# Fitting a nanobody to a Legionella DUF4286 protein

How does a binder hold a surface where charged and greasy side chains lie side by side? Covering hydrocarbon is favorable, but stripping water from a charge is costly unless a partner compensates. A largely helical site on a DUF4286 domain-containing protein from Legionella poses this problem.

Target sequence: MIVYEVNLEVNETIFKEYINWLKPHINELLAIEGFIKADLLFDRFNETKEVRKITVAYYLTDYAAYDNYVNNYAAKLREDALRRFNGQFNSSRRVLELEGTYSL

Starting nanobody: EVQLVESGGGLVQPGGSLRLSCAASGFTLGSTDVIGWVRRAPGKGEELVARLGIRLGATYYADSVKGRFTISADISKNTAYLQMNSLRVEDTAVYYCARLWLLGRTDYYVLIWGQGTLVTVSS

Structure prediction before any mutation:
């Protein structure tokens, strides 16, 4: 299982509009083959008055599903965000392999 | 009034084909929408037959219909379609068009239900 993290820094002035765009955007990604679920996470402890920090954690079946997303879908979706919000957000990404889940 | 209106159901012989239509009214099918078809037969629960992410064209089909059914949409007509080929008696059901909110690959809730259209497959 693969965890694809998108870490976002979003200007406070457009944050509400960004979230209103982001939630349907997440729903659209969940329709892609190999996407399992997503978590929308707010980084409340590291934000400022001017910049909100959030993470979307996408769970995918394997590396092949991630490669399919990157090769066939990612560019369109990233372009959409830039067209709408250019200069108003920053993003960083990492791809993790889920080694294990521990719970009570 | 926000609606999804199905049409194209009817009686067909095994091995036949039907094309269901789902016209949206009171809203425009947007680029980020997920539209789907859910069927219900007597004595069976609901089954997600197919869904389509409108902008990306990403699809899901139930194993019971893979290779026989095709979901599509025409944004200019604000309409989604389900092409059903090689129909079997077990495909007999009321078919509902639905606007979906995905929670996972096969987990969702319905934002808008259609009224349903009956498909009967029998000799």
């Amino acid at each position: 299982m693969i965890v694809y993290e998108v870490n976002l820094e979003v200007n406070e002035t457009i944050f509400k509009e960004y979230i209103n765009w982001l939630k349907p955007h997440i729903n659209e990604l969940l329709a892609i083959e190999g996407f399992i679920k997503a978590d929308l996470l707010f980084d409340r402890f590291n934000e400022t008055k001017e910049v909100r920090k959030i993470t979307v954690a996408y769970y995918l079946t394997d590396y092949a599903a991630y490669d399919n997303y990157v090769n066939n879908y990612a560019a369109k979706l990233r372009e959409d965000a830039l067209r709408r919000f250019n200069g108003q957000f920053n993003s960083s990404r990492r791809v993790l392999e889920l080694e294990g889940t521990y719970s009570l | 009034e926000v609606q999804l209106v199905e049409s194209g159901g009817g009686l067909v012989q095994p091995g036949g084909s039907l094309r269901l239509s789902c016209a949206a009214s009171g809203f425009t099918l947007g680029s980020t929408d997920v539209i789907g078809w859910v069927r219900r037969a007597p004595g069976k629960g609901e089954e997600l037959v197919a869904r389509l992410g409108i902008r990306l064209g990403a699809t899901y089909y139930a194993d019971s219909v893979k290779g026989r059914f095709t979901i599509s949409a025409d944004i200019s007509k604000n309409t989604a379609y389900l092409q059903m080929n090689s129909l079997r008696v077990e495909d007999t059901a009321v078919y509902y068009c639905a606007r979906l909110w995905l929670l996972g690959r096969t987990d969702y809730y319905v934002l808008i239900w259609g009224q349903g259209t009956l498909v009967t497959v029998s000799s």

All structures and binding outcomes here are computed, and none has been tested by experiment. Numbering is sequential along each chain, without an antibody scheme.

At the start, the binder's CDR2 loop sets Leu56 against target Glu28, Ile32, Tyr73 and Leu77, while its Arg55 pairs with target Glu28 and Asp80. In CDR3, Trp101 and Leu102 cover the target's helix from Lys23 to Ala31. Each mutant changes the binder and is compared with the parent sequence, the best design so far.

## Gly53Ala

Q: Would the Gly53Ala mutant be expected to lose grip on the target?

A: No, its predicted grip tightens. In CDR2, glycine only grazes target Ala31. Alanine also brushes target Glu28, and binder Thr32 gains contact with that glutamate. The methyl group may fill a small gap or steady the loop. The change is kept.

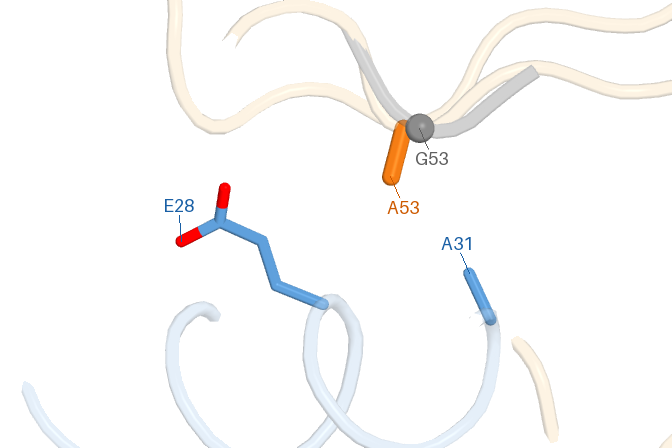
Gly53Ala, with the old residue gray, the new one orange, and target Glu28 and Ala31 blue. Dashes in these pictures mark polar contacts in a single prediction; the discussion ignores those that don't recur across predictions.

## Thr106Tyr

Q: In which direction does Thr106Tyr push predicted binding?

A: Nowhere much; it stays put. Neither side chain at this CDR3 position settles on the target, although binder Leu102 loses some packing against target Asn27. The parent sequence stands.

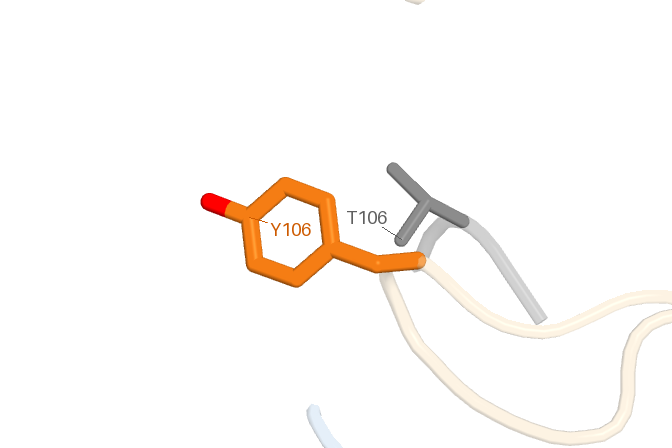
Thr106Tyr, with no target residue close enough to draw.

## Leu56Lys

Q: Is the nanobody predicted to bind better with Leu56Lys?

A: No, far worse. Leucine nestles among target Glu28, Ile32, Tyr73 and Leu77, whereas the mutant cannot be placed reliably. Burying a charge in this mostly nonpolar patch is probably too costly. Leucine stays.

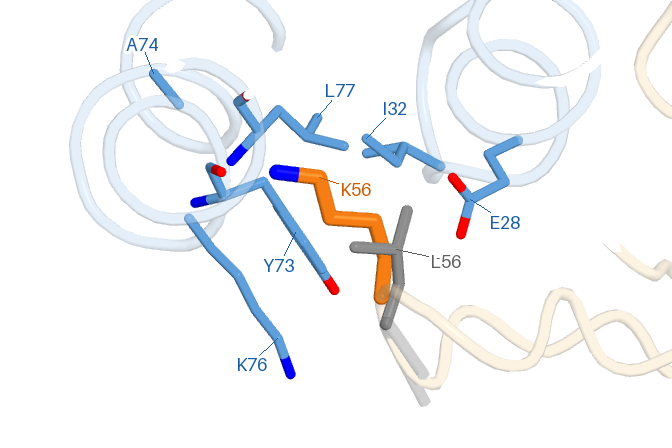
Leu56Lys overlaid on the parent's pose, near target Glu28, Ile32, Tyr73 and Leu77.

## Ala53Lys

Q: Does Ala53Lys leave the modelled target bound more firmly than the parent sequence does?

A: No, much less firmly. Alanine lightly touches target Glu28 and Ala31, but with lysine no trustworthy arrangement emerges. A long side chain presumably lacks room, even with an acid nearby. Alanine stays.

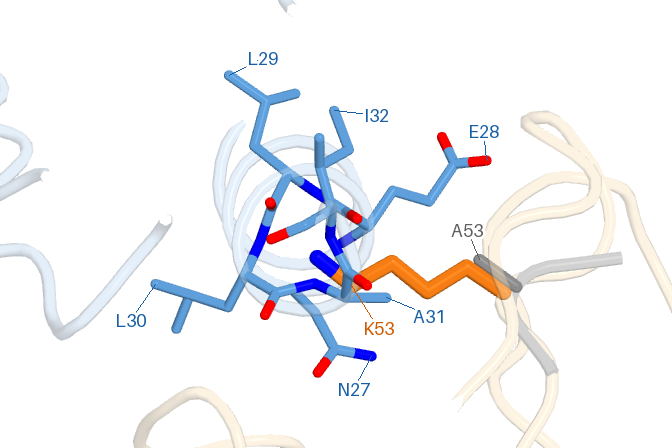
Ala53Lys overlaid on the parent's pose, beside target residues Asn27 through Ile32.

## Asp107Asn

Q: A quick check on Asp107Asn: predicted gain, loss, or wash?

A: A wash. Neither the acid nor the amide makes lasting contact from this CDR3 position, so its charge seems unimportant. The change is set aside.

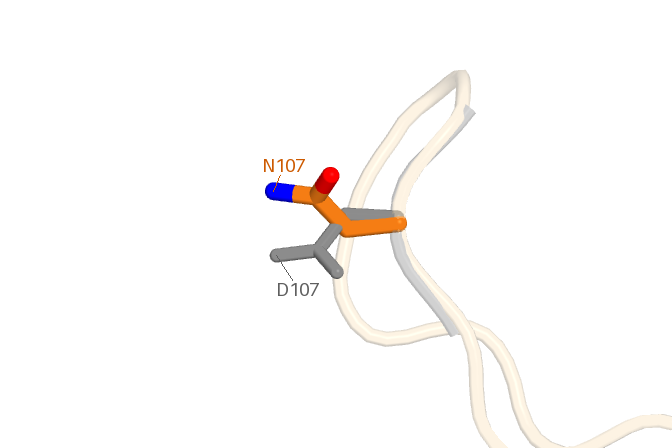
Asp107Asn, with no target residue nearby.

## Gly30Lys

Q: If the Gly30Lys mutant were made, should we expect it to lose grip?

A: No, its computed grip tightens. Neither residue at this CDR1 position holds the target, and binder Leu102 loses packing against target Asn27, so contacts do not explain the gain. Replacing flexible glycine may restrain the loop. Lys30 joins the parent sequence.

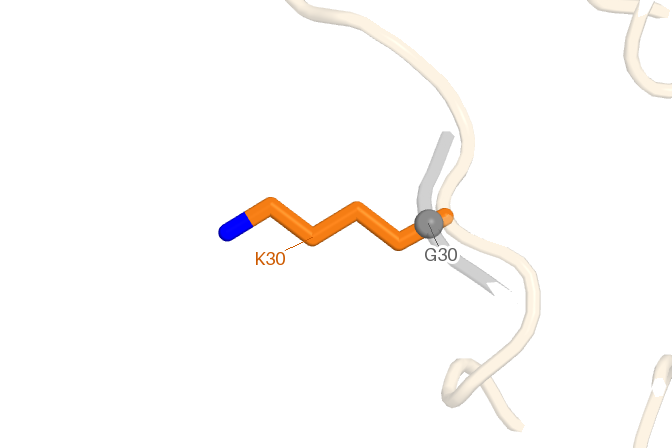
Gly30Lys, with no target residue in view.

## Leu102Tyr

Q: Which way does Leu102Tyr push computed binding?

A: Sharply downward. Tyrosine keeps the backbone hydrogen bond to target Asn27 and the packing against Leu30, but loses target Ala31. Binder Val34 and Arg51 now lean on that alanine, while binder Ala58 leaves it and meets target Tyr73. The larger ring apparently shifts the whole fit. Leucine stays.

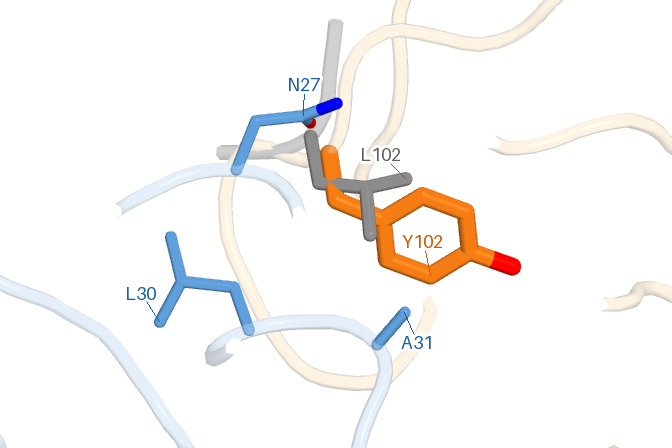
Leu102Tyr beside target Asn27, Leu30 and Ala31.

## Leu111Asp

Q: Does the nanobody bind better with Leu111Asp?

A: Yes, better, by prediction. Neither residue at this CDR3 position stays in touch with the target, so contacts offer no explanation. Trading hydrocarbon for a charge might affect how the loop sits. Asp111 is carried forward.

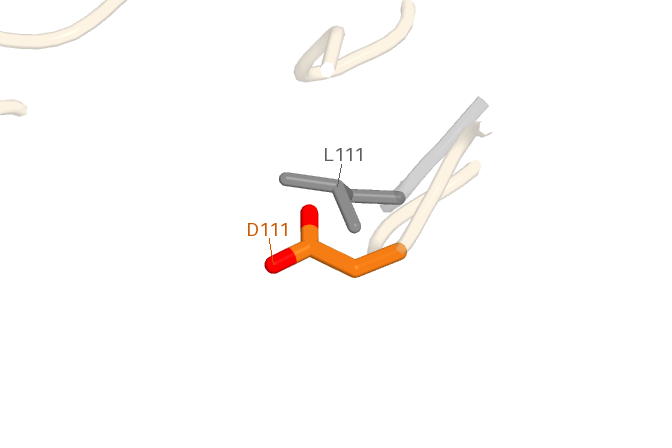
Leu111Asp, with no target residue within drawing range.

## Thr106Asn

Q: Would you expect Thr106Asn to hold the target more firmly than the parent sequence?

A: No, about as firmly in the prediction. Asparagine, like threonine, finds no steady partner. Binder Arg105 gains a backbone hydrogen bond with target Ile36, and binder Arg51 replaces Ala58 in packing against target Ala31, without net benefit. Threonine stays.

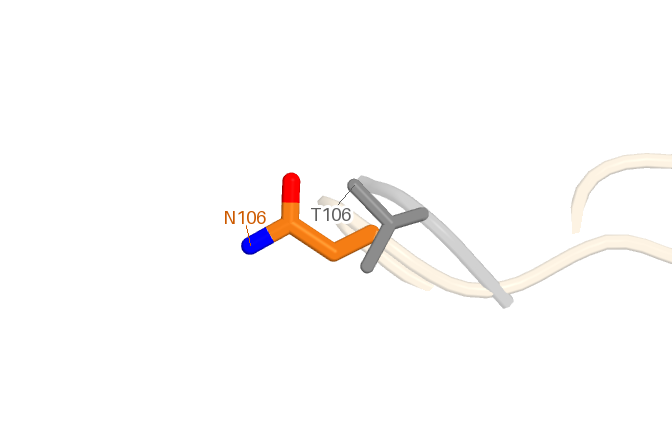
Thr106Asn, with no target residue nearby.

## Arg55His

Q: Now Arg55His: computed gain, loss, or wash?

A: A loss. Arginine lies against target Glu28 and forms salt bridges with Glu28 and Asp80. Histidine instead rests on target Lys76, while binder Ala58 picks up target Tyr73. Shorter and mostly neutral, histidine probably cannot make up for the lost charge pairing. Arginine stays.

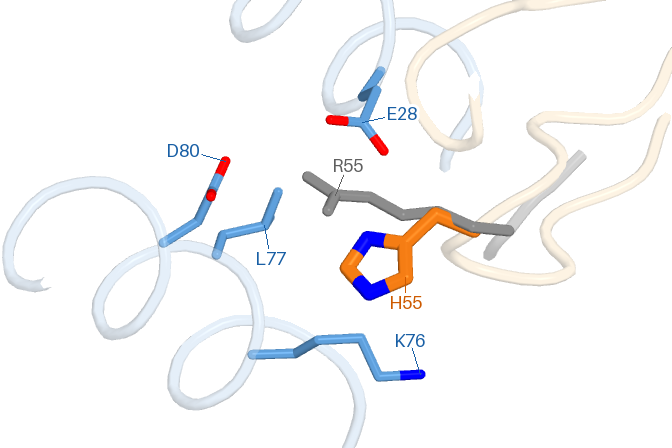
Arg55His among target Glu28, Lys76, Leu77 and Asp80.

## Arg105Tyr

Q: Would the Arg105Tyr mutant lose grip on the target?

A: No, its predicted grip stays about the same. This CDR3 arginine skims target Ile36, and tyrosine skims both Phe35 and Ile36. Such glancing contacts seem to contribute little. The parent sequence stands.

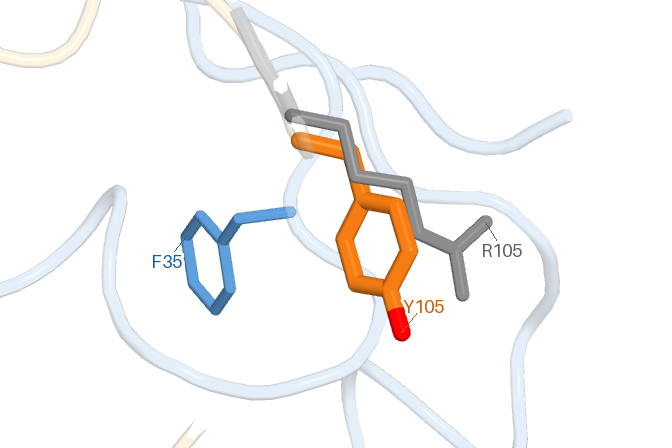
Arg105Tyr near target Phe35.

## Ala53Val

Q: In which direction does Ala53Val move modelled binding?

A: Far downward. Alanine just reaches target Ala31, whereas valine presses against target Glu28. Closer contact need not help: a branched side chain probably crowds this narrow space. Alanine stays.

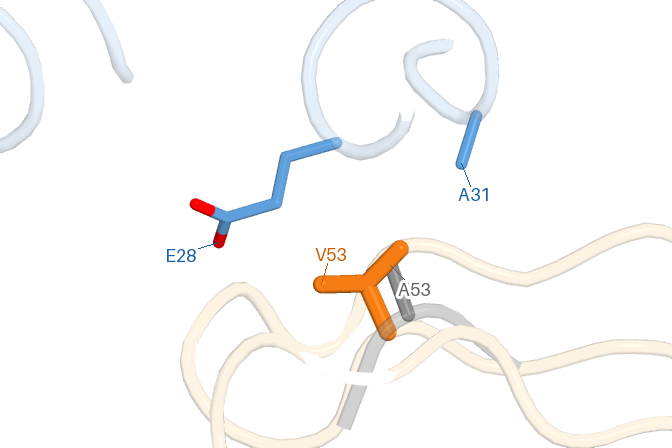
Ala53Val beside target Glu28 and Ala31.

## Lys30Glu

Q: Is predicted binding better with Lys30Glu?

A: No, about the same. Neither side chain engages the target steadily. Since reversing the charge is tolerated, the earlier gain here probably owes little to positive charge. Lysine stays.

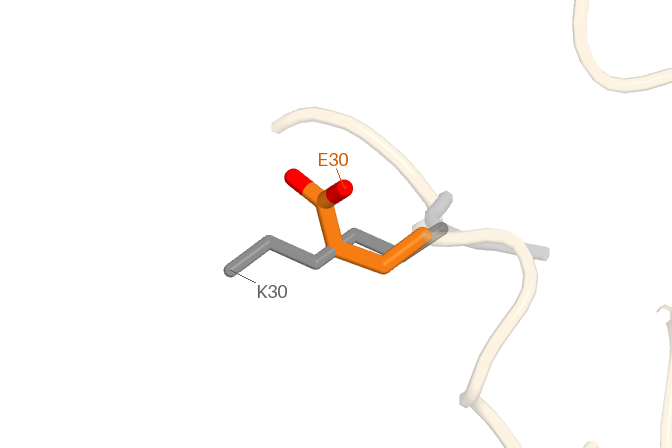
Lys30Glu, with no target residue in view.

## Lys30Arg

Q: What do you think: does Lys30Arg hold the target more firmly than the parent sequence?

A: No, about as firmly, as computed. Arginine also lacks a lasting partner. Lysine, glutamate and arginine fare alike, which suggests that losing glycine is what matters. The change is set aside.

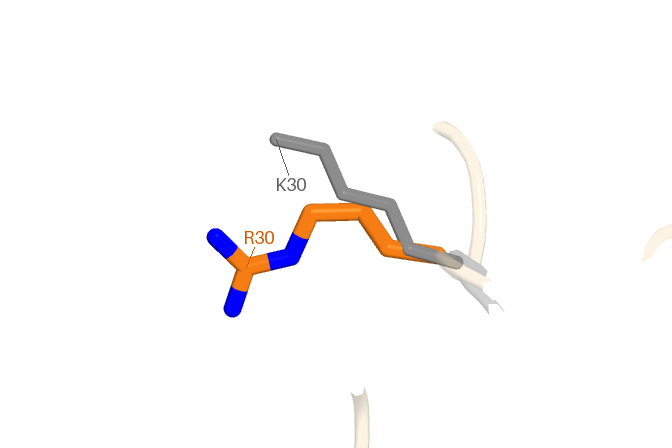
Lys30Arg, with no target residue nearby.

## Trp101Asp

Q: A quick check on Trp101Asp: modelled gain, loss, or wash?

A: A loss. Tryptophan covers target Pro24 and Asn27, while aspartate merely grazes Asn27, and binder Ala58 slips off target Ala31. A small acid likely cannot replace the broad ring surface. Tryptophan stays.

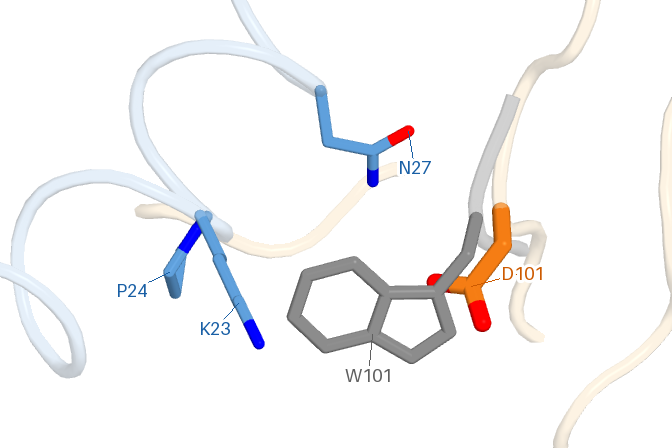
Trp101Asp beside target Lys23, Pro24 and Asn27.

## Arg51Gln

Q: If the Arg51Gln mutant were made, would its grip loosen?

A: No, its expected grip is about the same. This CDR2 arginine donates a hydrogen bond to the backbone of target Ala31, a residue glutamine only brushes. Binder Ala58 also loses that alanine, but binder Arg105 gains a backbone hydrogen bond with target Ile36, perhaps compensating. Arginine stays.

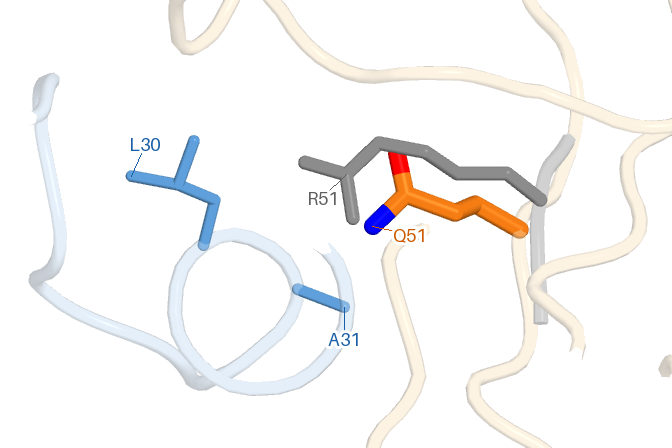
Arg51Gln near target Leu30 and Ala31.

## Ala53Trp

Q: Which way does Ala53Trp push predicted binding?

A: Steeply downward. Alanine sits lightly against target Ala31, but the mutant finds no dependable docking position. As with lysine and valine, excess bulk is the likely cause. Alanine stays.

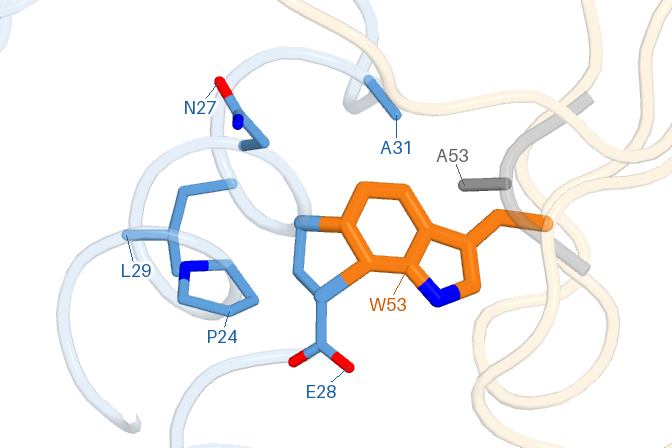
Ala53Trp near target Pro24, Asn27, Glu28, Leu29 and Ala31.

## What this target wants

The best design carries Gly53Ala, Gly30Lys and Leu111Asp. It is predicted to bind far better than the start, with a confidently modelled interface.

Final sequence: EVQLVESGGGLVQPGGSLRLSCAASGFTLKSTDVIGWVRRAPGKGEELVARLAIRLGATYYADSVKGRFTISADISKNTAYLQMNSLRVEDTAVYYCARLWLLGRTDYYVDIWGQGTLVTVSS

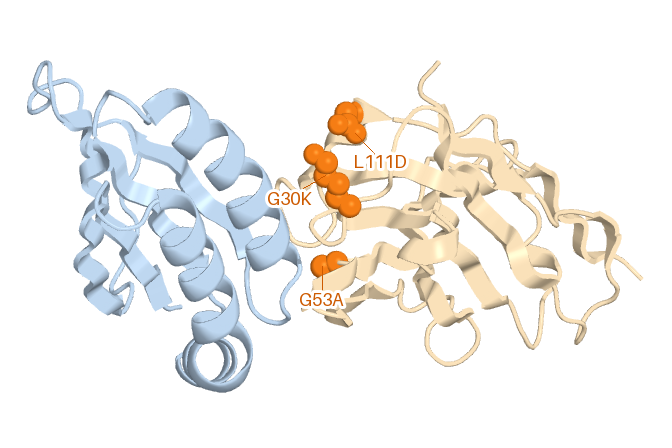
The final complex, with the target pale blue, the binder pale orange and the changed side chains as orange spheres.

The predictions favor a binder that meets each kind of surface with its own chemistry. Nonpolar Leu56 suits the patch around target Ile32, Tyr73 and Leu77, and long, positive Arg55 reaches target Glu28 and Asp80. The binder's broad Trp101 ring covers target Pro24 and Asn27, while its aliphatic Leu102 fits target Leu30 and Ala31 and hydrogen-bonds through its backbone to target Asn27.

At binder position 53, they favor alanine over both glycine and the larger residues tried. Away from the contacts, they favor aspartate at 111 and a long polar residue of either charge at 30, for uncertain reasons. Positions 51, 105, 106 and 107 tolerate the changes tried.

The predictions argue against bulk at binder position 53, lysine at 56 and tyrosine at 102, and against giving up the salt bridges at 55 or the ring at 101.